# Substitutions in a nanobody against an ABM domain-containing protein

The chemical problem at this site is to cover nonpolar side chains from both helices and strands while accommodating the charged groups among them. The target is a bacterial ABM domain-containing protein, and the binder is a nanobody (VHH).

Target sequence: MLIIEGWLHFAPGEIDKFAEAARIMVEATHQEEGCLHYSFARDMANPDILRIAERWTDDAALDAHLTSPHMAAFGAGLAQVERIGADIRLYNGDEVRRIM

Starting binder: QVQLQESGGGLVQAGGSLRLSCAASERTSSIYFMGWFRQGPGKEREFAAAIARIFGFQYYADSVKGRFTISRDNDKNTVYLQMNSLKPDDTAVYYCAAFTPRSTPDYGSEAYVDYWGQGTQVTVSS

A model of the two together, with the target as the first chain:
Amino acid sequence: MLIIEGWLHFAPGEIDKFAEAARIMVEATHQEEGCLHYSFARDMANPDILRIAERWTDDAALDAHLTSPHMAAFGAGLAQVERIGADIRLYNGDEVRRIM
Amino acid sequence: QVQLQESGGGLVQAGGSLRLSCAASERTSSIYFMGWFRQGPGKEREFAAAIARIFGFQYYADSVKGRFTISRDNDKNTVYLQMNSLKPDDTAVYYCAAFTPRSTPDYGSEAYVDYWGQGTQVTVSS
């Protein structure tokens, strides 16, 4: 299983400009084969940080996601927004068990 | 193994433009950045530009920012470097690279490059 987590840091007020585009991206991504989890969330401690959490069955599923039309459309939208930084990490691992 | 193949180098007058291309033989799960380093005469190889697979985020060295544009074509595993307003100081061998760059002051260190192309010569005349 592949796990992606991280954050995108935007200039003040910029994150609000793409909230609907982010919702559309999440909804389209949930329809992809091999998408186990996909979430964008605003950071409680810093309102200009978008948190990312994803789980994918395998490399093929993630590769299809990264080449999808909705990924390209969302990336084009992000090009119009002032970004300060990003840190996104990929892990390979398995769920030990669900604890809640 | 990933093989990187550059094309588009050549001779151009100052103020002119060139477009470099780099095709990767395959994608791998460990390669999320592709980009360009360059080595001028008698100089160390230095970072020029990179693009991420995730969201298409672009990164530039200060020396090329505003003049160079990096782009990617996911369907062909190909990265492009559009070089405008070229200067004699841009004369270099340009190397395609696939890598995981750091966000620290050593960002663009060639020590973190996983794969290199053979290089393509760009010469800018006065």

All structures and changes in binding come from computation, not measurement. Numbering is sequential along each chain and follows no antibody scheme. Each variant is built on and compared with the incumbent, the best design so far. Substitutions always refer to the binder.

## 1. R27F+R53K

Binder R27 (CDR1) and R53 (CDR2) both form salt bridges with target D63, and R53 also touches target L66. With these substitutions, predicted binding falls sharply. No reliable pose emerges. Phenylalanine cannot pair with a carboxylate and lysine lacks arginine's broad hydrogen-bonding group, so either could be responsible. The starting design stays.

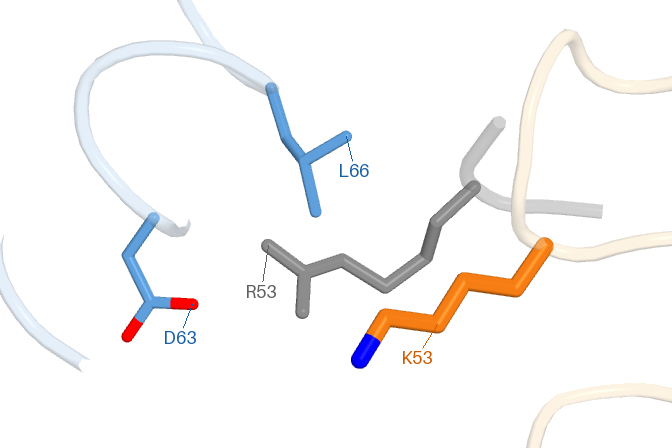
R53K near target D63 and L66, with the old side chain gray, the new one orange and target residues blue. Only one of the repeated predictions is pictured each time, with dashes for its possible hydrogen bonds; the text follows the consensus of the predictions, so the two can differ.

## 2. Y32W

Y32, in CDR1, rests against target L66 and L90. Tryptophan is predicted to make the binder more potent. It keeps these contacts and reaches target L62, while binder I54 gains target L66. The larger ring probably covers the leucines more fully. Y32W is carried forward.

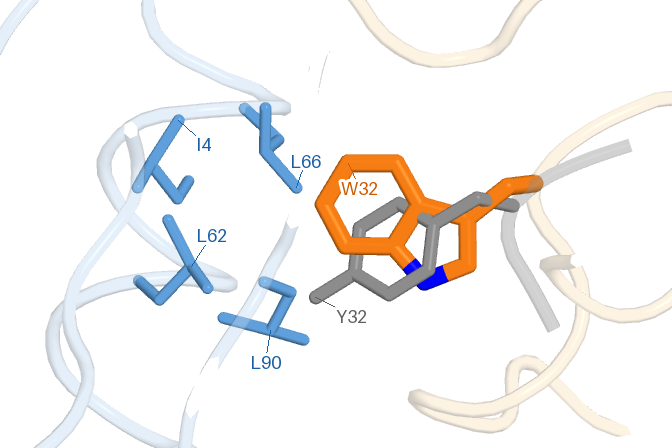
Y32W with target I4, L62, L66 and L90.

## 3. S30R+I54Y

S30 (CDR1) has no stable contact, while I54 (CDR2) lies against target L66 and I88. The pair increases computed affinity. R30 makes no lasting contact. Y54 exchanges L66 for target I4, keeps I88 and hydrogen-bonds to target E54. This variant cannot apportion the gain, and both substitutions are kept.

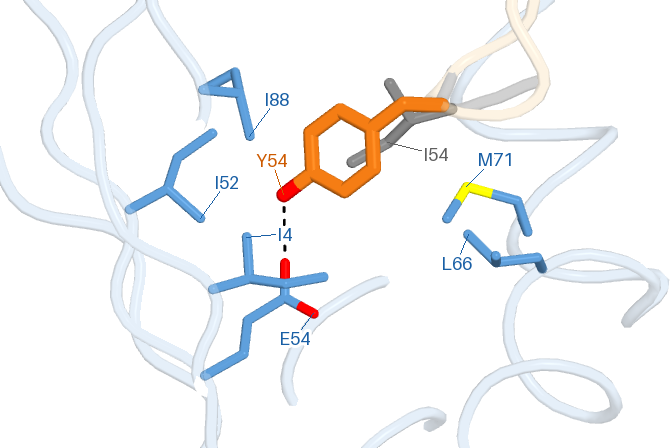
I54Y with target I4, E54, L66 and I88.

## 4. S29R+P105D+A111E

S29 (CDR1) grazes target D59; P105 and A111 (CDR3) have no steady partners. The predicted consequence is stronger binding. R29 forms a salt bridge with D59 and lies along target L2 and L90, while the new acidic residues make no stable contact. Binder framework residue N74 regains target T67, and R53 leaves target L66. Arginine's charge and long aliphatic stem plausibly suit this spot, but its contribution is not isolated. All three substitutions enter the incumbent.

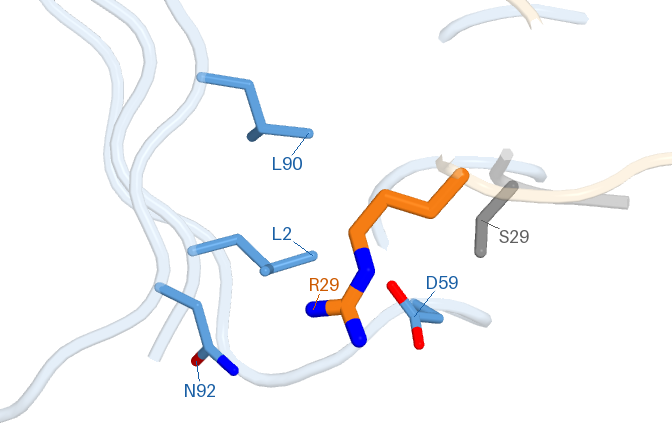
S29R with target L2, D59, L90 and N92.

## 5. R29S+F57M+T104L

R29 contacts target L2, D59 and L90; F57 (CDR2) contacts target L8, L78 and R83; T104 (CDR3) skims target A86. Upon substitution, the complex is predicted to form less readily. S29 only brushes D59, M57 loses L78, and L104 settles against A86. The hydrogen bond from binder Y59 to target R83 also disappears. The losses probably outweigh the added packing, and the incumbent stands.

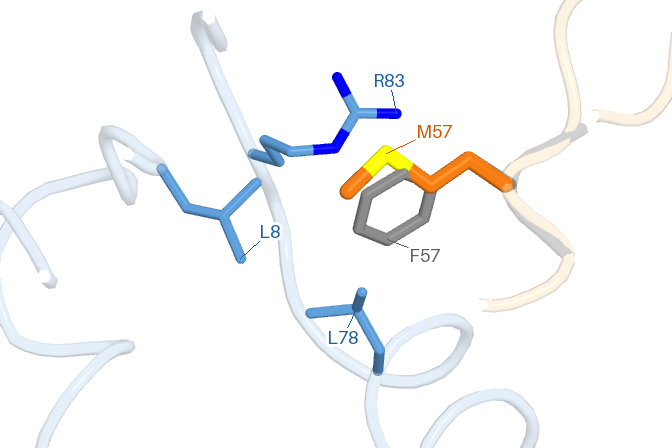
F57M with target L8, L78 and R83.

## 6. F57L+Q58T

F57 spans target L8, L78 and R83, whereas its CDR2 neighbor Q58 has no stable contact. The variant is predicted to bind worse. L57 trades L8 for target A79, T58 stays unengaged, and binder Y59 loses its hydrogen bond. Leucine may be too short to replace the ring. Neither substitution is kept.

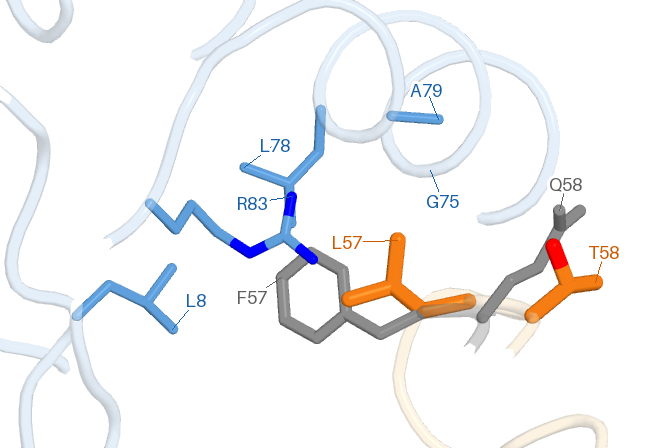
F57L+Q58T with target L8, L78, A79 and R83.

## 7. F55L+F57I+T104V

F55 (CDR2) occupies a pocket of target L8, F40, I52, M71, F74 and L78. F57 shares L8 and L78, and T104 grazes target A86. When all three are replaced, predicted binding drops. L55 retains only the helical residues M71, F74 and L78, I57 scarcely reaches target L8 and R83, and V104 touches target D87. Binder R29 gains a salt bridge to target D63, but the smaller side chains probably underfill the pocket. The incumbent remains.

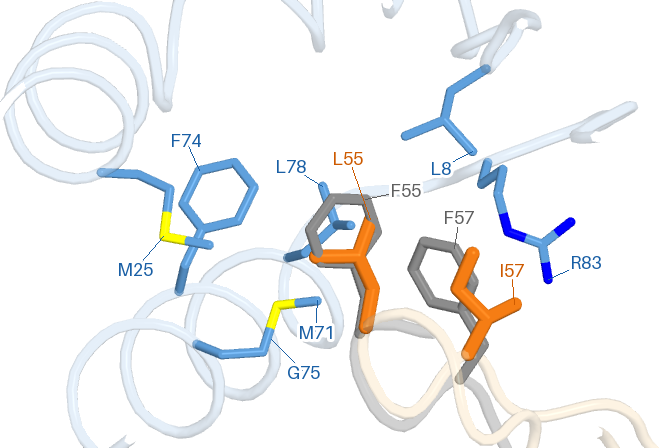
F55L+F57I with target L8, M71, F74, L78 and R83.

## 8. R29E+Y54V+F57K

R29 pairs with target D59, Y54 hydrogen-bonds to target E54, and F57 covers target L8, L78 and R83. These substitutions are predicted to leave the binder far less potent. No dependable pose is found. Like charges would meet at D59 and R83, a plausible but untested cause. The variant is discarded.

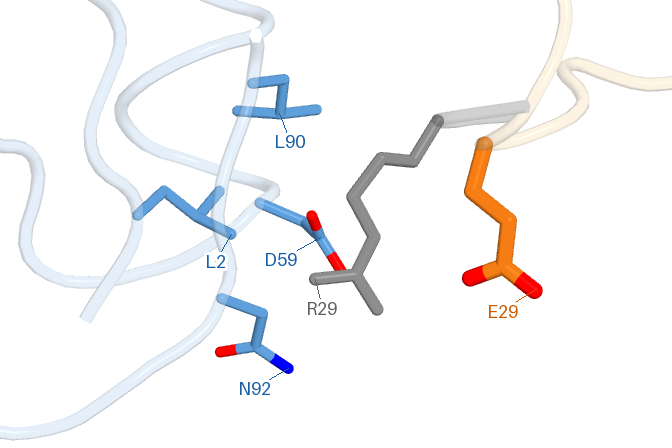
R29E, laid onto the earlier design's pose, with target L2, D59 and L90.

## 9. Y54H+F55I+Y59P

Within CDR2, Y54 contacts target I4, E54 and I88, F55 fills the nonpolar pocket, and Y59 bonds to target R83. The combination greatly decreases computed affinity. The binder cannot be placed reliably. Lost aromatic bulk or proline's backbone constraint could each contribute. Nothing is carried forward.

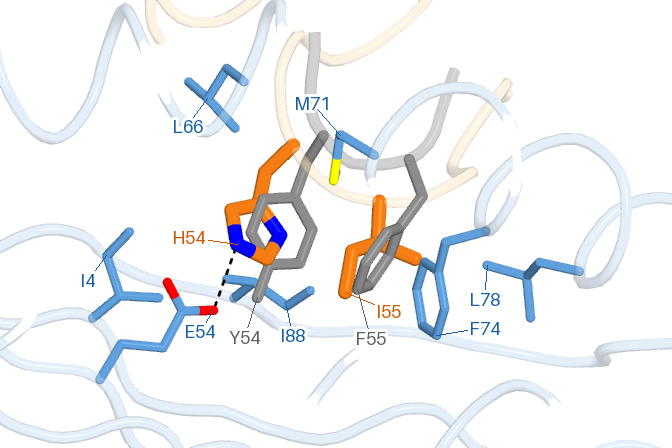
Y54H+F55I with target I4, E54, M71, F74, L78 and I88.

## 10. R53V+T104Q

R53 forms a salt bridge with target D63, and T104 lightly touches target A86. The expected consequence is much weaker binding. V53 has no steady contact, and Q104 only grazes target W7 and A86. Binder Y59 and N74 lose contacts, while R102 gains a backbone hydrogen bond to target R89. Removing the salt bridge may let the binder shift, though this is not isolated. The incumbent holds.

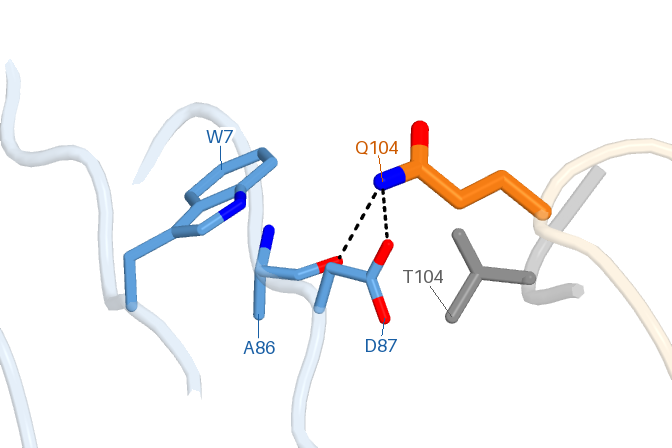
T104Q, with the old binder laid onto the new pose, near target W7, A86 and D87.

## 11. F57L+P101R

F57 lies against target L8, L78 and R83; P101 (CDR3) has no stable partner. With both changed, the modelled complex forms less readily. R101 finds no partner either. As in variant 6, L57 loses L8 and binder Y59 loses its hydrogen bond, which suggests leucine as the shared cause. The variant is set aside.

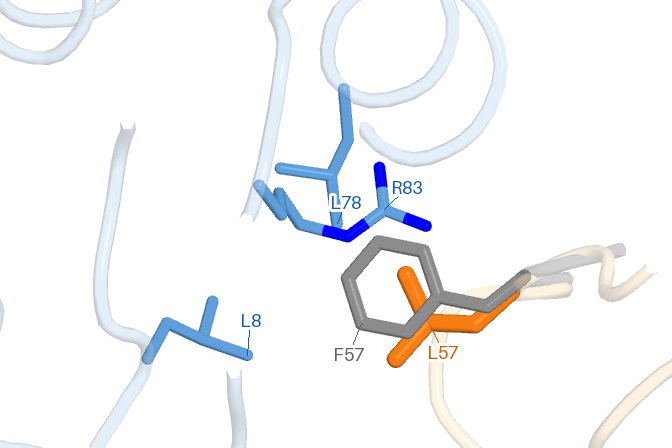
F57L with target L8, L78 and R83.

## 12. Y54I+F57M+T104D

Y54 bonds to target E54, F57 covers target L8, L78 and R83, and T104 skims target A86. This variant is predicted to bind less well. I54 gives up target I4 and E54 for L66, M57 keeps the ring's partners, and D104 hydrogen-bonds to the A86 backbone. These contacts do not single out a cause. The incumbent is unchanged.

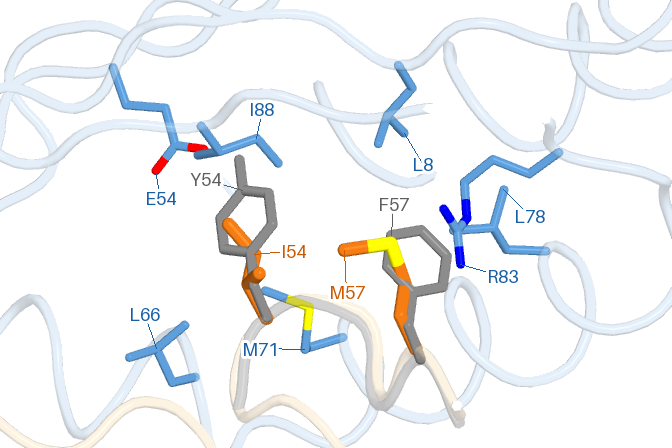
Y54I+F57M with target L8, E54, L66, L78, R83 and I88.

## 13. F57L+T100E

F57 touches target L8, L78 and R83, while T100 (CDR3) has no lasting contact. If both are substituted, predicted binding falls steeply. E100 is unengaged, and the contact changes match variant 11, leaving the larger drop unexplained. Neither substitution is retained.

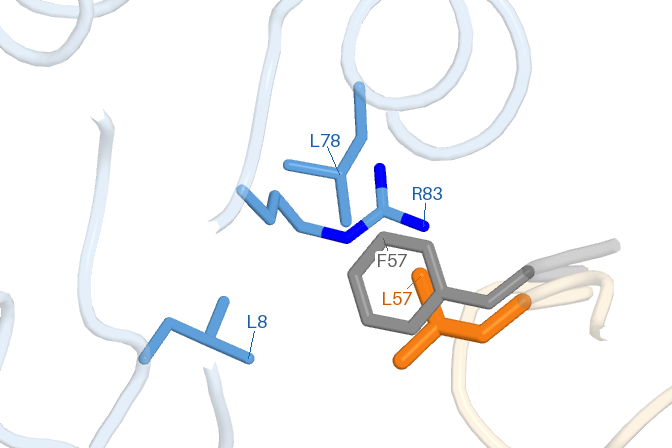
F57L near target L8, L78 and R83.

## 14. F57Y+Y59K

F57 and Y59 both lie against target R83, and F57 also reaches target L8 and L78. The pair is expected to make the binder much less potent. Y57 retains only R83, and K59 disengages. The added hydroxyl may fit poorly among the leucines, and lysine may be repelled by R83. The incumbent stays.

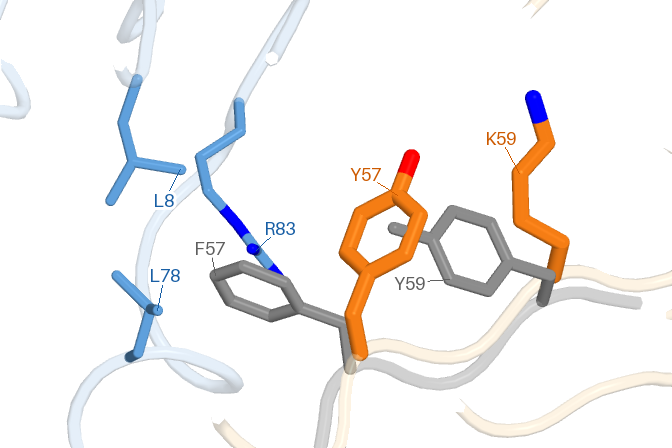
F57Y+Y59K with target L8, L78 and R83.

## 15. Y59F

Y59 leans on target R83 and hydrogen-bonds to it. Removing its hydroxyl leaves computed affinity about the same. F59 only brushes R83, and binder R29 loses its salt bridge to target D59 while touching D63. The hydrogen bond thus appears dispensable, so its loss probably does not explain earlier declines. Y59 is retained.

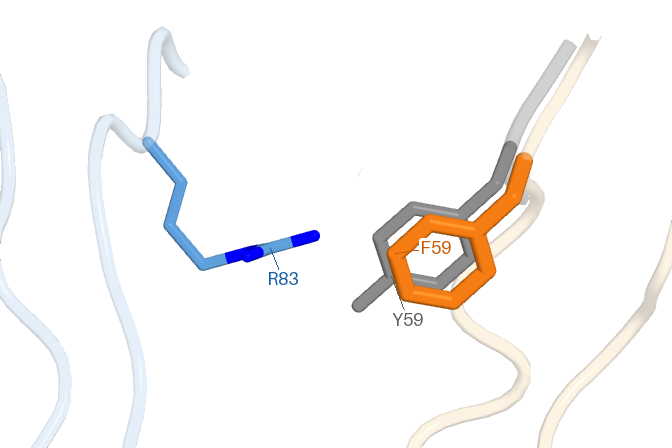
Y59F with target R83.

## 16. F55W

F55 sits among target L8, F40, I52, M71, F74 and L78. The predicted consequence of tryptophan is greatly weakened binding. W55 exchanges L8 for target I88, and binder Y59 loses its hydrogen bond. Although still well surrounded, the indole is probably the wrong size or shape for the pocket. F55 stays.

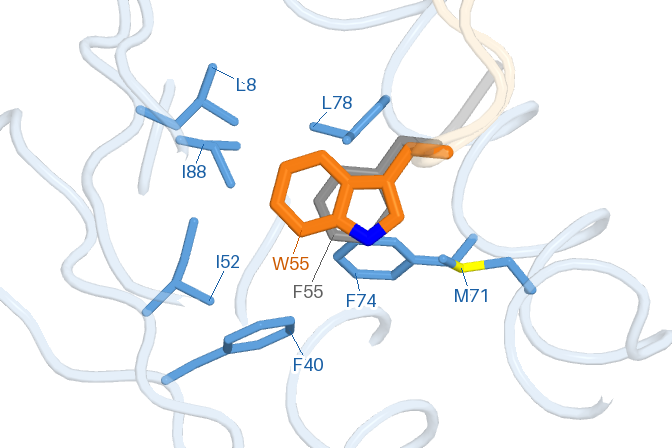
F55W with target L8, F40, I52, M71, F74, L78 and I88.

## 17. Y54R

Y54 touches target I4 and I88 and hydrogen-bonds to target E54. With arginine, the complex is predicted to form far less readily. R54 makes a salt bridge with E54 and contacts target L66 and I88. Burying a charge in these largely nonpolar surroundings probably costs more than the pairing returns. The substitution is rejected.

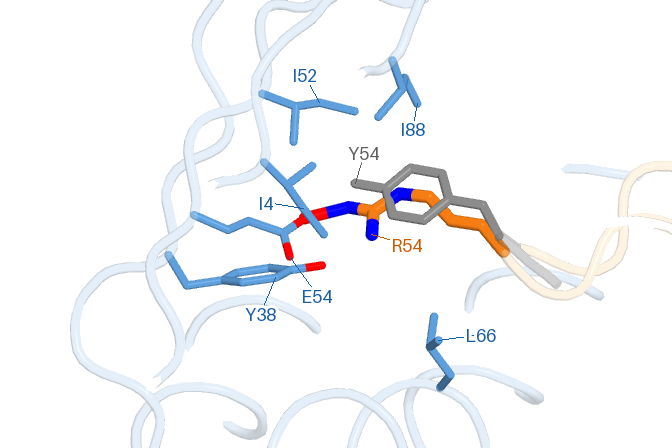
Y54R with target I4, Y38, I52, E54, L66 and I88.

## 18. Y54I

This substitution removes the ring and hydroxyl that contact target I4, E54 and I88. The variant is predicted to bind about as well. I54 rests on target L66 and I88, so nonpolar packing seems sufficient here. This cautions against crediting tyrosine alone in variant 3 or blaming isoleucine in variant 12. The incumbent is kept.

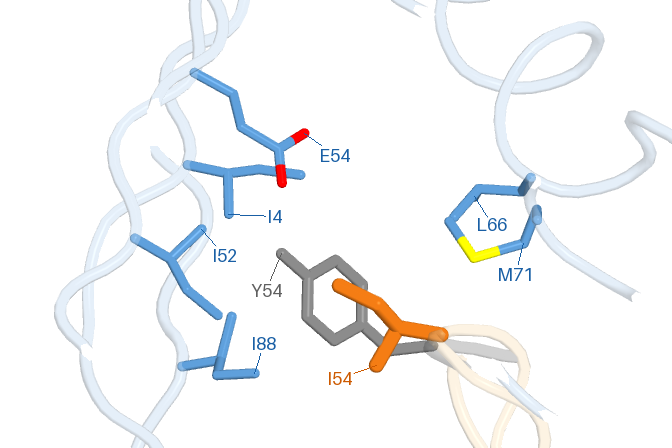
Y54I with target I4, E54, L66 and I88.

## Final design and target preferences

The best design is variant 4, carrying S29R+S30R+Y32W+I54Y+P105D+A111E. It is predicted to bind far better than the start, with a moderately confident modelled interface.

Final binder: QVQLQESGGGLVQAGGSLRLSCAASERTRRIWFMGWFRQGPGKEREFAAAIARYFGFQYYADSVKGRFTISRDNDKNTVYLQMNSLKPDDTAVYYCAAFTPRSTDDYGSEEYVDYWGQGTQVTVSS

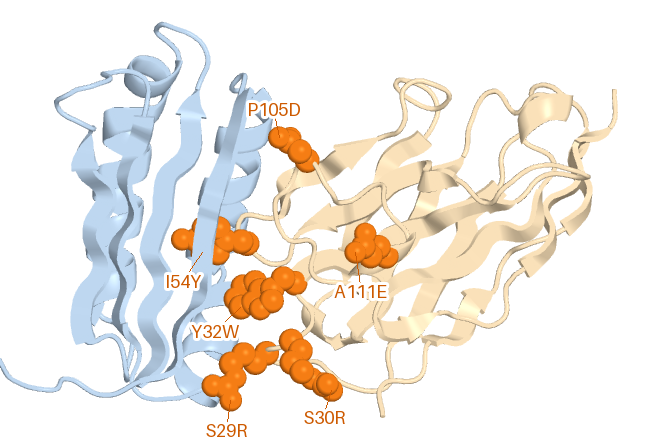
The final complex, with the target pale blue, the binder pale orange and side chains differing from the start as orange spheres.

The predictions favor an interface carried by CDR1 and CDR2. Binder position 55 prefers phenylalanine in the pocket around target F40, M71 and F74, and position 32 prefers tryptophan to tyrosine over the target's leucines. Phenylalanine is also favored at 57, against target L8 and L78, as are arginines at 27, 29 and 53, facing target D59 and D63, although these inferences rest on combined substitutions. Position 54 accepts tyrosine or isoleucine, and 59 accepts tyrosine or phenylalanine.

The predictions argue against tryptophan at 55 and arginine at 54, even though the latter adds a salt bridge. Less directly, they disfavor replacing either CDR2 phenylalanine with an aliphatic side chain or removing the positive charges that face the target's aspartates.